The target is acylphosphatase from Neoptera.

Target sequence: MGIPDIRHLISVEFEVFGHVQGCYFTKYTRDLCKKAGITGWVKNSKQGTIVGKMQGPKEEVDKMIDWLSTKGSPGCQIEKCDLRNMGTLNRLDYKTFDIRF

Starting nanobody, numbered sequentially along the chain: DVQLVESGGGLVQPGGSLRLSCAASGRTSGLAQMGWFRQAPGKEREFVVAIGPGGRTLDAVSLEGRFTISRDNAKNTVYLQINSLRPEDTAVYYCASSQSVVTKPRRILPNMDYWGQGTLVTVSS

A model of the two together, with the target as the first chain:
């Protein structure tokens, strides 16, 4: 074991466009984020998109971004995933990952 | 402010291979989708291949897998491996990046926020 790995925590806000509501997208997002050690929140927006915020290890957040922008929940059709305010963190602002209404 | 710098272009023979590099600097933490485009003389810029932050790729169907993108997160660099080069691959190759990830090929080019200056690839005998 040489130099220990230093994990980077990142924060990002996301908005997923497409036919993405009514297919349990928020439930899948919450469950996957919890398993990956990602905290934050997700909800259905009034504009028909899925919006939220993720904080966690960079590697896990990057994988979630790929899922949010390509696969998503069964039956959805994703057009794009916008990201805003991506940056590093010294500590997490949330203790868990919740669905908001 | 993101700066993208391509390298690795040059003159190659038909059937050869070439690897292009694109180094990103500046506010790279906001980059999500990165990709390669090309513009042959007298033609419009066209999509070649793209890669997301987690490594998932999307390529132009017409190129039949001859173009492979990869990403080195530690170096903030993306690569384009071009195999079985043909004279019609002669073009200026551009690296581009976006804060958004799109999966429909026709929407990838207009979605790009930052562009490199390009690197010339010439395929001739």
């Amino acid at each position: 074991m040489g130099i220990p790995d230093i994990r980077h925590l990142i924060s990002v806000e996301f908005e997923v466009f497409g036919h993405v509501q009514g297919c349990y997208f928020t439930k899948y997002t919450r469950d996957l984020c919890k398993k990956a050690g990602i905290t934050g929140w997700v909800k259905n927006s009034k504009q028909g998109t899925i919006v939220g915020k993720m904080q966690g290890p960079k590697e896990e957040v990057d994988k979630m971004i790929d899922w949010l922008s390509t696969k998503g929940s069964p039956g959805c059709q994703i057009e794009k995933c916008d990201l805003r305010n991506m940056g590093t963190l010294n500590r997490l602002d949330y203790k868990t990952f919740d669905i908001r209404f | 402010d993101v700066q993208l710098v391509e390298s690795g272009g040059g003159l190659v023979q038909p059937g050869g291979s070439l690897r292009l590099s694109c180094a990103a600097s500046g506010r790279t933490s906001g980059l999500a989708q990165m990709g390669w485009f090309r513009q042959a003389p007298g033609k419009e810029r066209e999509f070649v291949v793209a890669i997301g932050p987690g490594g998932r790729t999307l390529d132009a169907v017409s190129l039949e897998g001859r173009f492979t993108i990869s990403r080195d997160n530690a170096k903030n660099t993306v690569y384009l491996q071009i195999n079985s080069l043909r004279p019609e691959d002669t073009a200026v190759y551009y690296c581009a990046s976006s804060q958004s990830v799109v999966t429909k090929p026709r929407r990838i080019l207009p979605n790009m926020d930052y562009w490199g200056q390009g690197t010339l690839v010439t395929v001739s005998s």

The structures here are computer models and the binding outcomes are predictions, so nothing has been measured.

## Trial 1: G54L

In which direction does G54L push predicted binding? Downward. The binder's G54 sits in the CDR2 loop, where its backbone hydrogen-bonds to D66 on a target helix. With leucine there, the model finds no convincing placement for the binder. Glycine has no side chain and can bend in ways other residues cannot, so leucine may crowd the helix or strain the loop. The starting design remains the baseline.

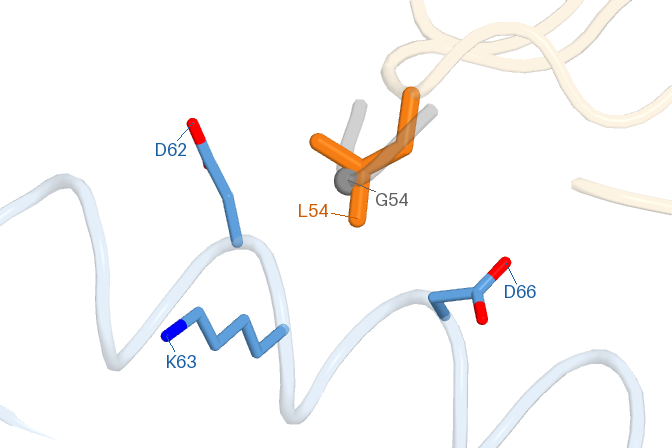
G54L near target D62, K63 and D66, with the old residue in gray, the new one in orange and the target's residues in blue. The close-ups each come from a single predicted structure, whose polar contacts are dashed; the description keeps to bonds found in a majority of the models.

## Trial 2: Q99F

If Q99F goes into the binder, is the complex more or less stable? About equally stable, by prediction. This CDR3 position makes a backbone-to-backbone hydrogen bond with L83 on a target strand, and phenylalanine keeps it. The bond doesn't involve the side chain, which may be why trading an amide for an aromatic ring matters so little. The swap isn't kept.

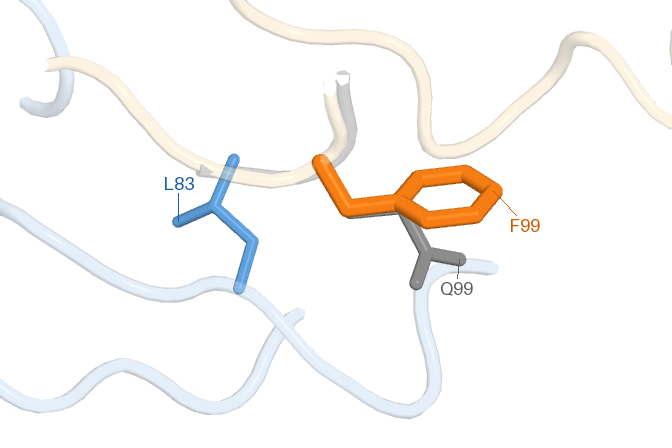
Q99F beside target L83.

## Trial 3: A32L

Would A32L hurt how this binder sticks? Yes, it's predicted to hurt badly. The binder's A32, in CDR1, only grazes target L83. Leucine could in principle extend that hydrophobic contact, but the modeled binding arrangement becomes unreliable. A light contact doesn't necessarily mean there is room to fill.

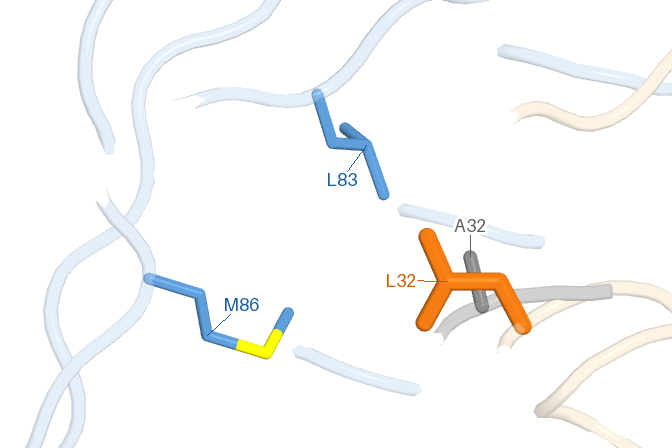
A32L with target L83 and M86.

## Trial 4: P53N

What does P53N do to predicted affinity? It reduces it sharply. In CDR2, P53 rests against D62 and I65 of the target helix, while the asparagine variant has no dependable docked structure. Proline supplies both a nonpolar surface and a stiff backbone, and the polar, more flexible asparagine probably replaces neither.

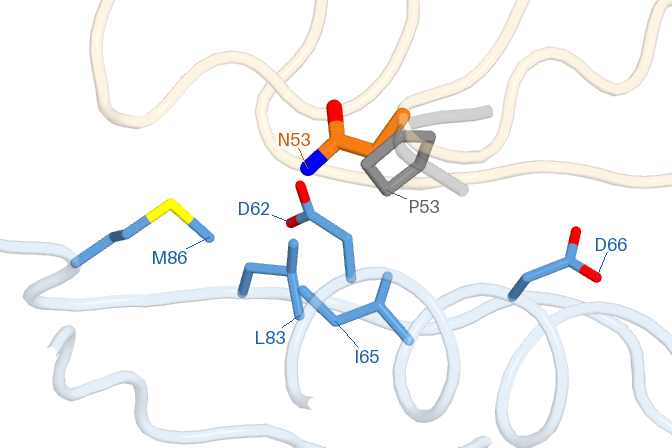
P53N with target D62, I65, D66, L83 and M86.

## Trial 5: T103P

Is T103P an upgrade? Yes, a large predicted upgrade. The binder's T103, in CDR3, lies against target T70. Proline keeps that contact and adds one with target E79, touching both helix and strand. Its ring may also hold the loop in a shape that suits binding. T103P joins the baseline.

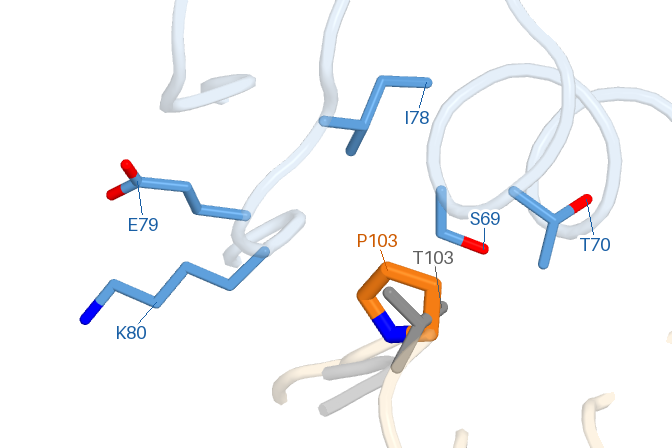
T103P with target S69, T70, I78, E79 and K80.

## Trial 6: P103R

Which way does P103R move binding? Down, in the model. Arginine still meets target T70, but leans on I78 where proline leaned on E79. Despite its positive charge, it forms no salt bridge with that glutamate. Giving up a compact ring for a long, mobile chain is a plausible cost.

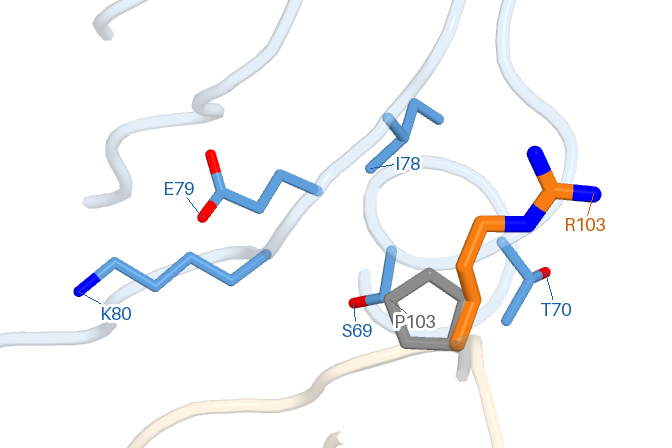
P103R near target T70, I78 and E79.

## Trial 7: P103N+R107K

With P103N+R107K in CDR3, is the complex more or less stable? It's predicted to be less stable. N103 stays against target T70 and hydrogen-bonds to the backbone of target S69 and I78, but loses proline's packing with E79. Binder position 107 only brushes E79 as either arginine or lysine. Neither swap can be blamed alone, though new hydrogen bonds often gain little because they replace bonds to water.

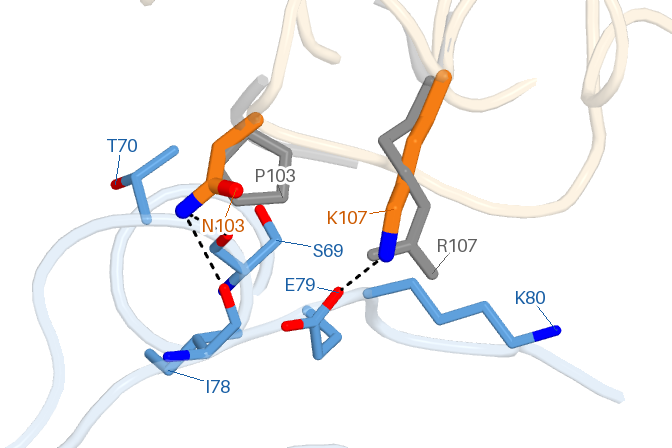
P103N+R107K with target S69, T70, I78, E79 and K80.

## Trial 8: R56Y

Would R56Y weaken the binder's grip? No, it's actually expected to help. In CDR2, R56 lies across target D66 and T70, hydrogen-bonding to T70 and, through its backbone, to D66. Tyrosine gives up the bond to T70 but keeps the rest, and the binder's P103 gains contact with target I78. A flat ring may settle on the helix more easily than a flexible, charged chain. R56Y is carried forward alongside T103P.

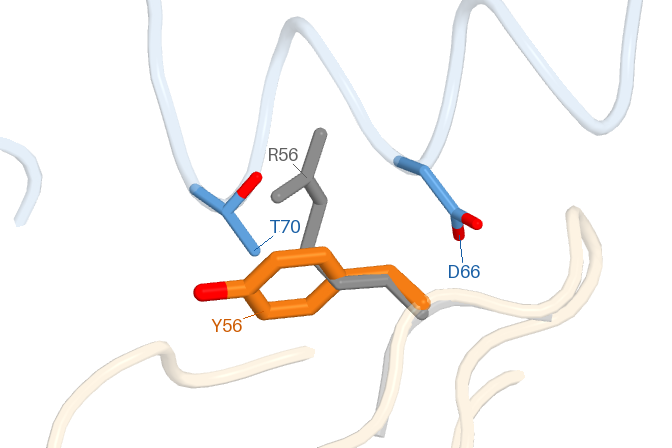
R56Y beside target D66 and T70.

## Trial 9: P103R with Y56

With Y56 in place, what does P103R do to affinity? It greatly reduces the predicted affinity. Arginine matches proline's contacts with target T70 and I78, and even adds a hydrogen bond to the T70 backbone. Those contacts don't explain the loss, which suggests that proline's effect on loop shape matters.

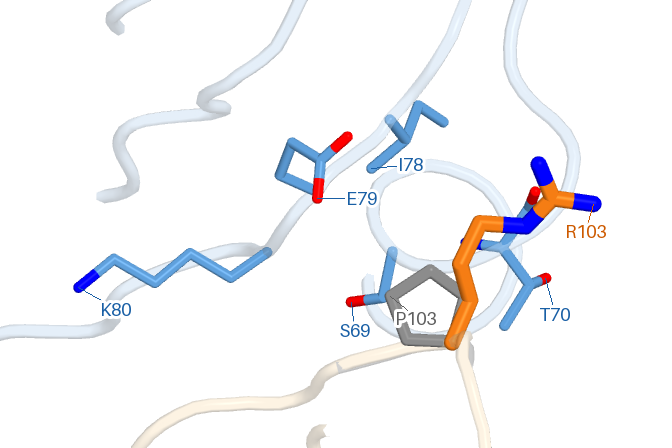
P103R with target S69, T70, I78, E79 and K80.

## Trial 10: P53G

Is P53G an upgrade? No, a steep predicted downgrade. Where proline packed against target D62 and I65, glycine merely skims D62 and D66. Elsewhere, the binder's A32 gains packing with target L83, while its S100 loses packing with target D82. As with asparagine, the likely cost is the ring's surface and stiffness.

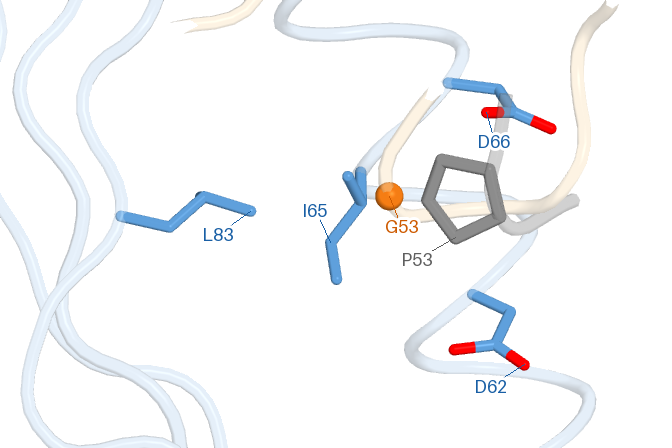
P53G with target D62, I65, D66 and L83.

## Trial 11: G52Y+S100R

In which direction does G52Y+S100R push predicted binding? Far downward. In CDR2, G52 hardly reaches target D66, and its tyrosine replacement settles against target T70. In CDR3, S100 both hydrogen-bonds to and packs against target D82, whereas arginine scarcely touches it despite the opposite charge. Losing serine's close fit could be responsible, as could tyrosine's bulk, but this trial can't separate them.

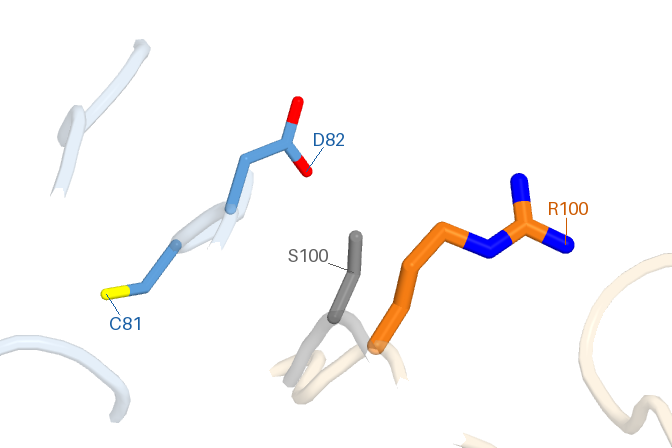
S100R beside target C81 and D82.

## Trial 12: G54I

If G54I goes in, does the complex become more or less stable? Much less stable, the model predicts. Glycine's backbone bonds to target D66, but the isoleucine variant can't be placed with confidence. Isoleucine branches right next to the backbone, so it seems poorly suited to a spot that may need little bulk or an unusual bend.

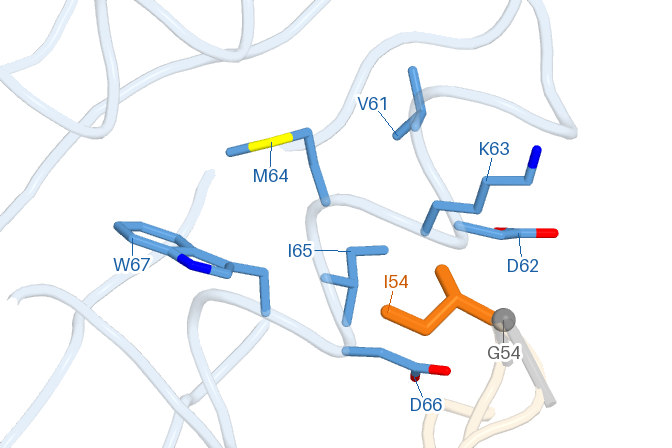
G54I laid onto the earlier design's pose, with target residues V61 through W67.

## Trial 13: V101L

Would V101L hurt binding? No, the prediction shows no real effect. In CDR3, V101 touches target S69 and shares a backbone hydrogen bond with target C81. Leucine keeps both and also reaches target I65 and L83. Meanwhile, the binder's S29 gains a hydrogen bond to the backbone of target M86, and its S100 loses packing with target D82. The gains and losses may cancel, and the baseline keeps valine.

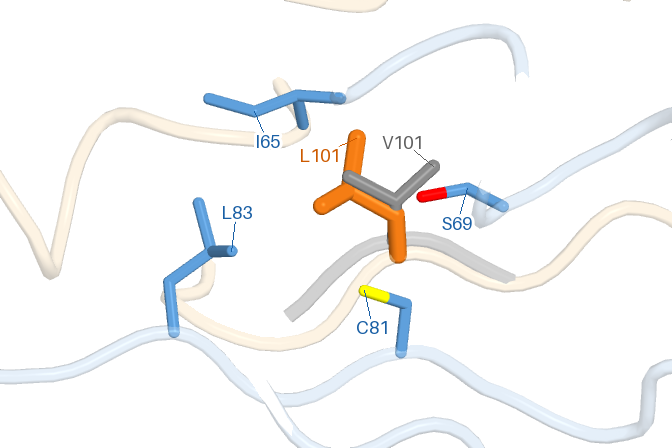
V101L with target I65, S69, C81 and L83.

## Trial 14: G54L+V101M

What does G54L+V101M do to predicted affinity? It cuts it severely. In the baseline, binder G54 bonds to target D66, and binder V101 engages target S69 and C81. The variant's structure is too uncertain to assign contacts. G54L is the natural suspect, having hurt alone, while methionine's own effect remains unknown.

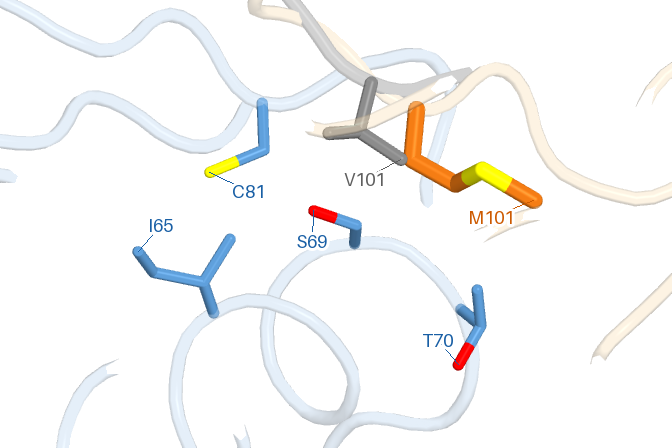
V101M with target I65, S69, T70 and C81.

## Trial 15: G54E

Does G54E count as an upgrade? No, it's a major predicted downgrade. A model with glycine bonded to target D66 again gives way to one with no trustworthy arrangement. Glutamate might be repelled by the target's acidic D62 and D66, but uncharged leucine and isoleucine also fare poorly, so size or backbone geometry is the simpler explanation.

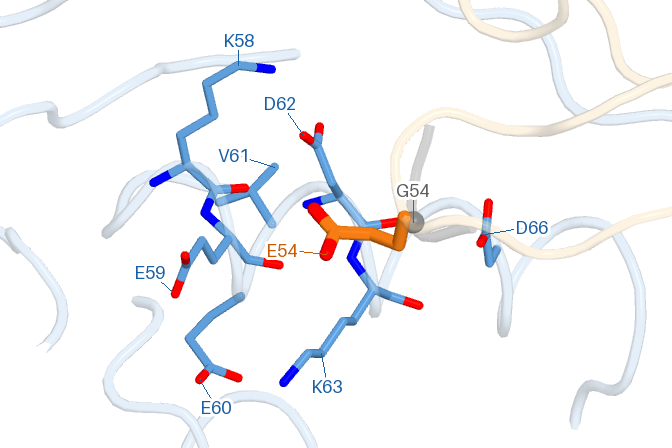
G54E laid onto the earlier design's pose, near target K58 through K63 and D66.

## Trial 16: P103Y

Which way does P103Y send binding? Steeply downward, by prediction. Tyrosine keeps proline's contact with target T70, trades I78 for S69 and hydrogen-bonds to target D66. The binder's S100 also stops packing against target D82, hinting that replacing proline disturbs CDR3 beyond the swapped position.

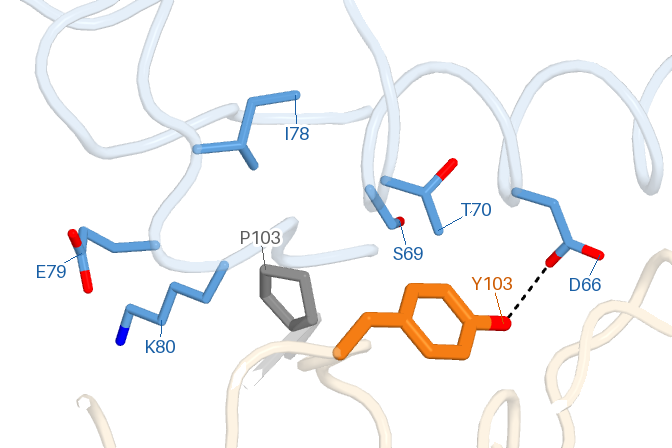
P103Y near target D66, S69, T70 and I78.

## Trial 17: G52S+I108V

Would G52S+I108V make the complex more or less stable? More stable, according to the model. At binder position 52, serine turns glycine's faint contact with target D66 into a hydrogen bond, although binder Y56 no longer packs against that aspartate. Position 108 in CDR3 has no consistent target contact before or after. The new bond is an appealing explanation, but neither swap is tested alone, and valine could act indirectly. Both enter the baseline.

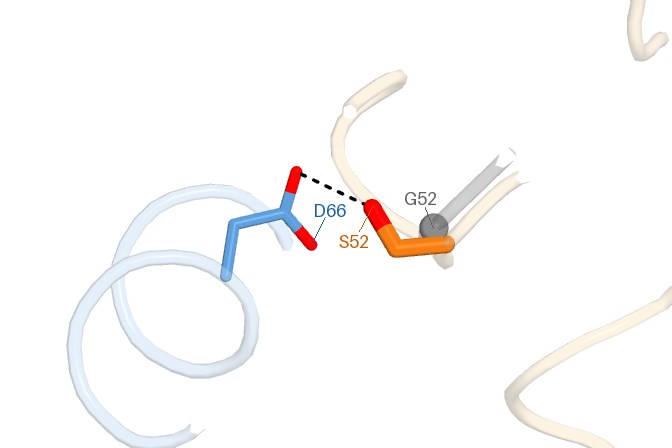
G52S beside target D66.

## Trial 18: P103F

Would P103F hurt how the binder holds on? Yes, it's predicted to hurt a great deal. Phenylalanine rests on target T70 as proline does, but the binder's Y56 loses its backbone hydrogen bond to target D66, and its S100 loses packing with target D82. The swap appears to unsettle both loops, so proline stays.

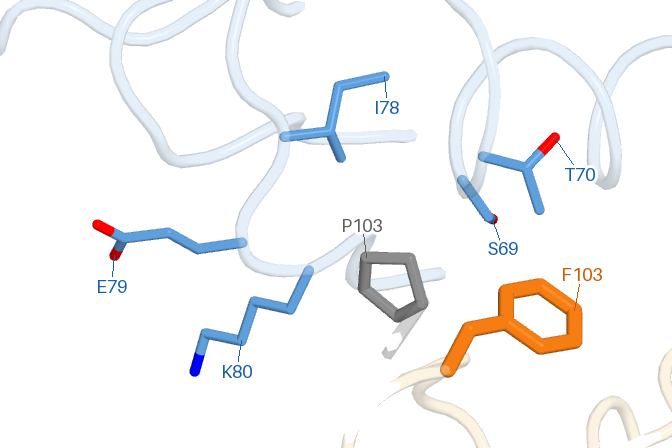
P103F with target S69, T70, I78, E79 and K80.

## What this target wants

The best design carries G52S+R56Y+T103P+I108V and is predicted to bind far better than the starting nanobody.

Final sequence: DVQLVESGGGLVQPGGSLRLSCAASGRTSGLAQMGWFRQAPGKEREFVVAISPGGYTLDAVSLEGRFTISRDNAKNTVYLQINSLRPEDTAVYYCASSQSVVPKPRRVLPNMDYWGQGTLVTVSS

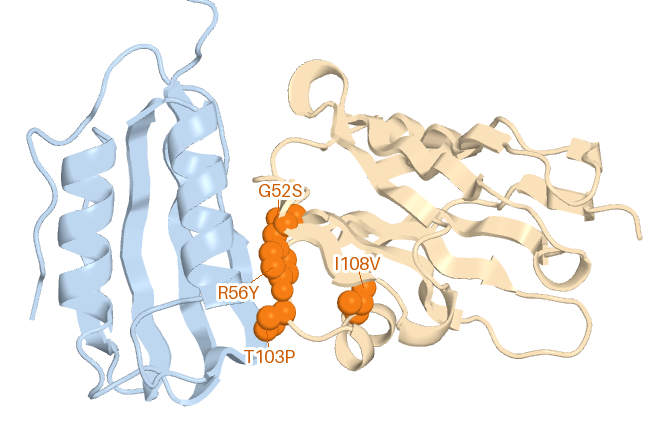
The whole final complex, with the target in pale blue, the binder in pale orange and side chains that differ from the start as orange spheres.

The predictions favor a binder that holds the target's helix with CDR2 and its neighboring strand with CDR3. On the helix, target D66 is the hub, hydrogen-bonding with binder S52 and the backbones of G54, G55 and Y56. The preferred loop has glycine at 54, proline at 53 against target D62 and I65, and tyrosine at 56 against target T70. A small hydroxyl side chain looks useful at 52, though its support comes from a paired swap.

Along the strand, binder positions 99 and 101 make backbone hydrogen bonds with target L83 and C81, and they tolerate phenylalanine and leucine, respectively, without clear gain. The binder's small, polar S100 fits target D82, its V102 rests on target K80, and its S29 in CDR1 bonds to the backbone of target M86. At binder position 103, beside target T70, proline is favored over every alternative tried.

The predictions argue against replacing the binder's P53, G54 or P103, or putting leucine's bulk at 32. Extra contacts alone are a poor guide here, since several swaps add them and still lose ground, probably because they sacrifice the shape of a loop.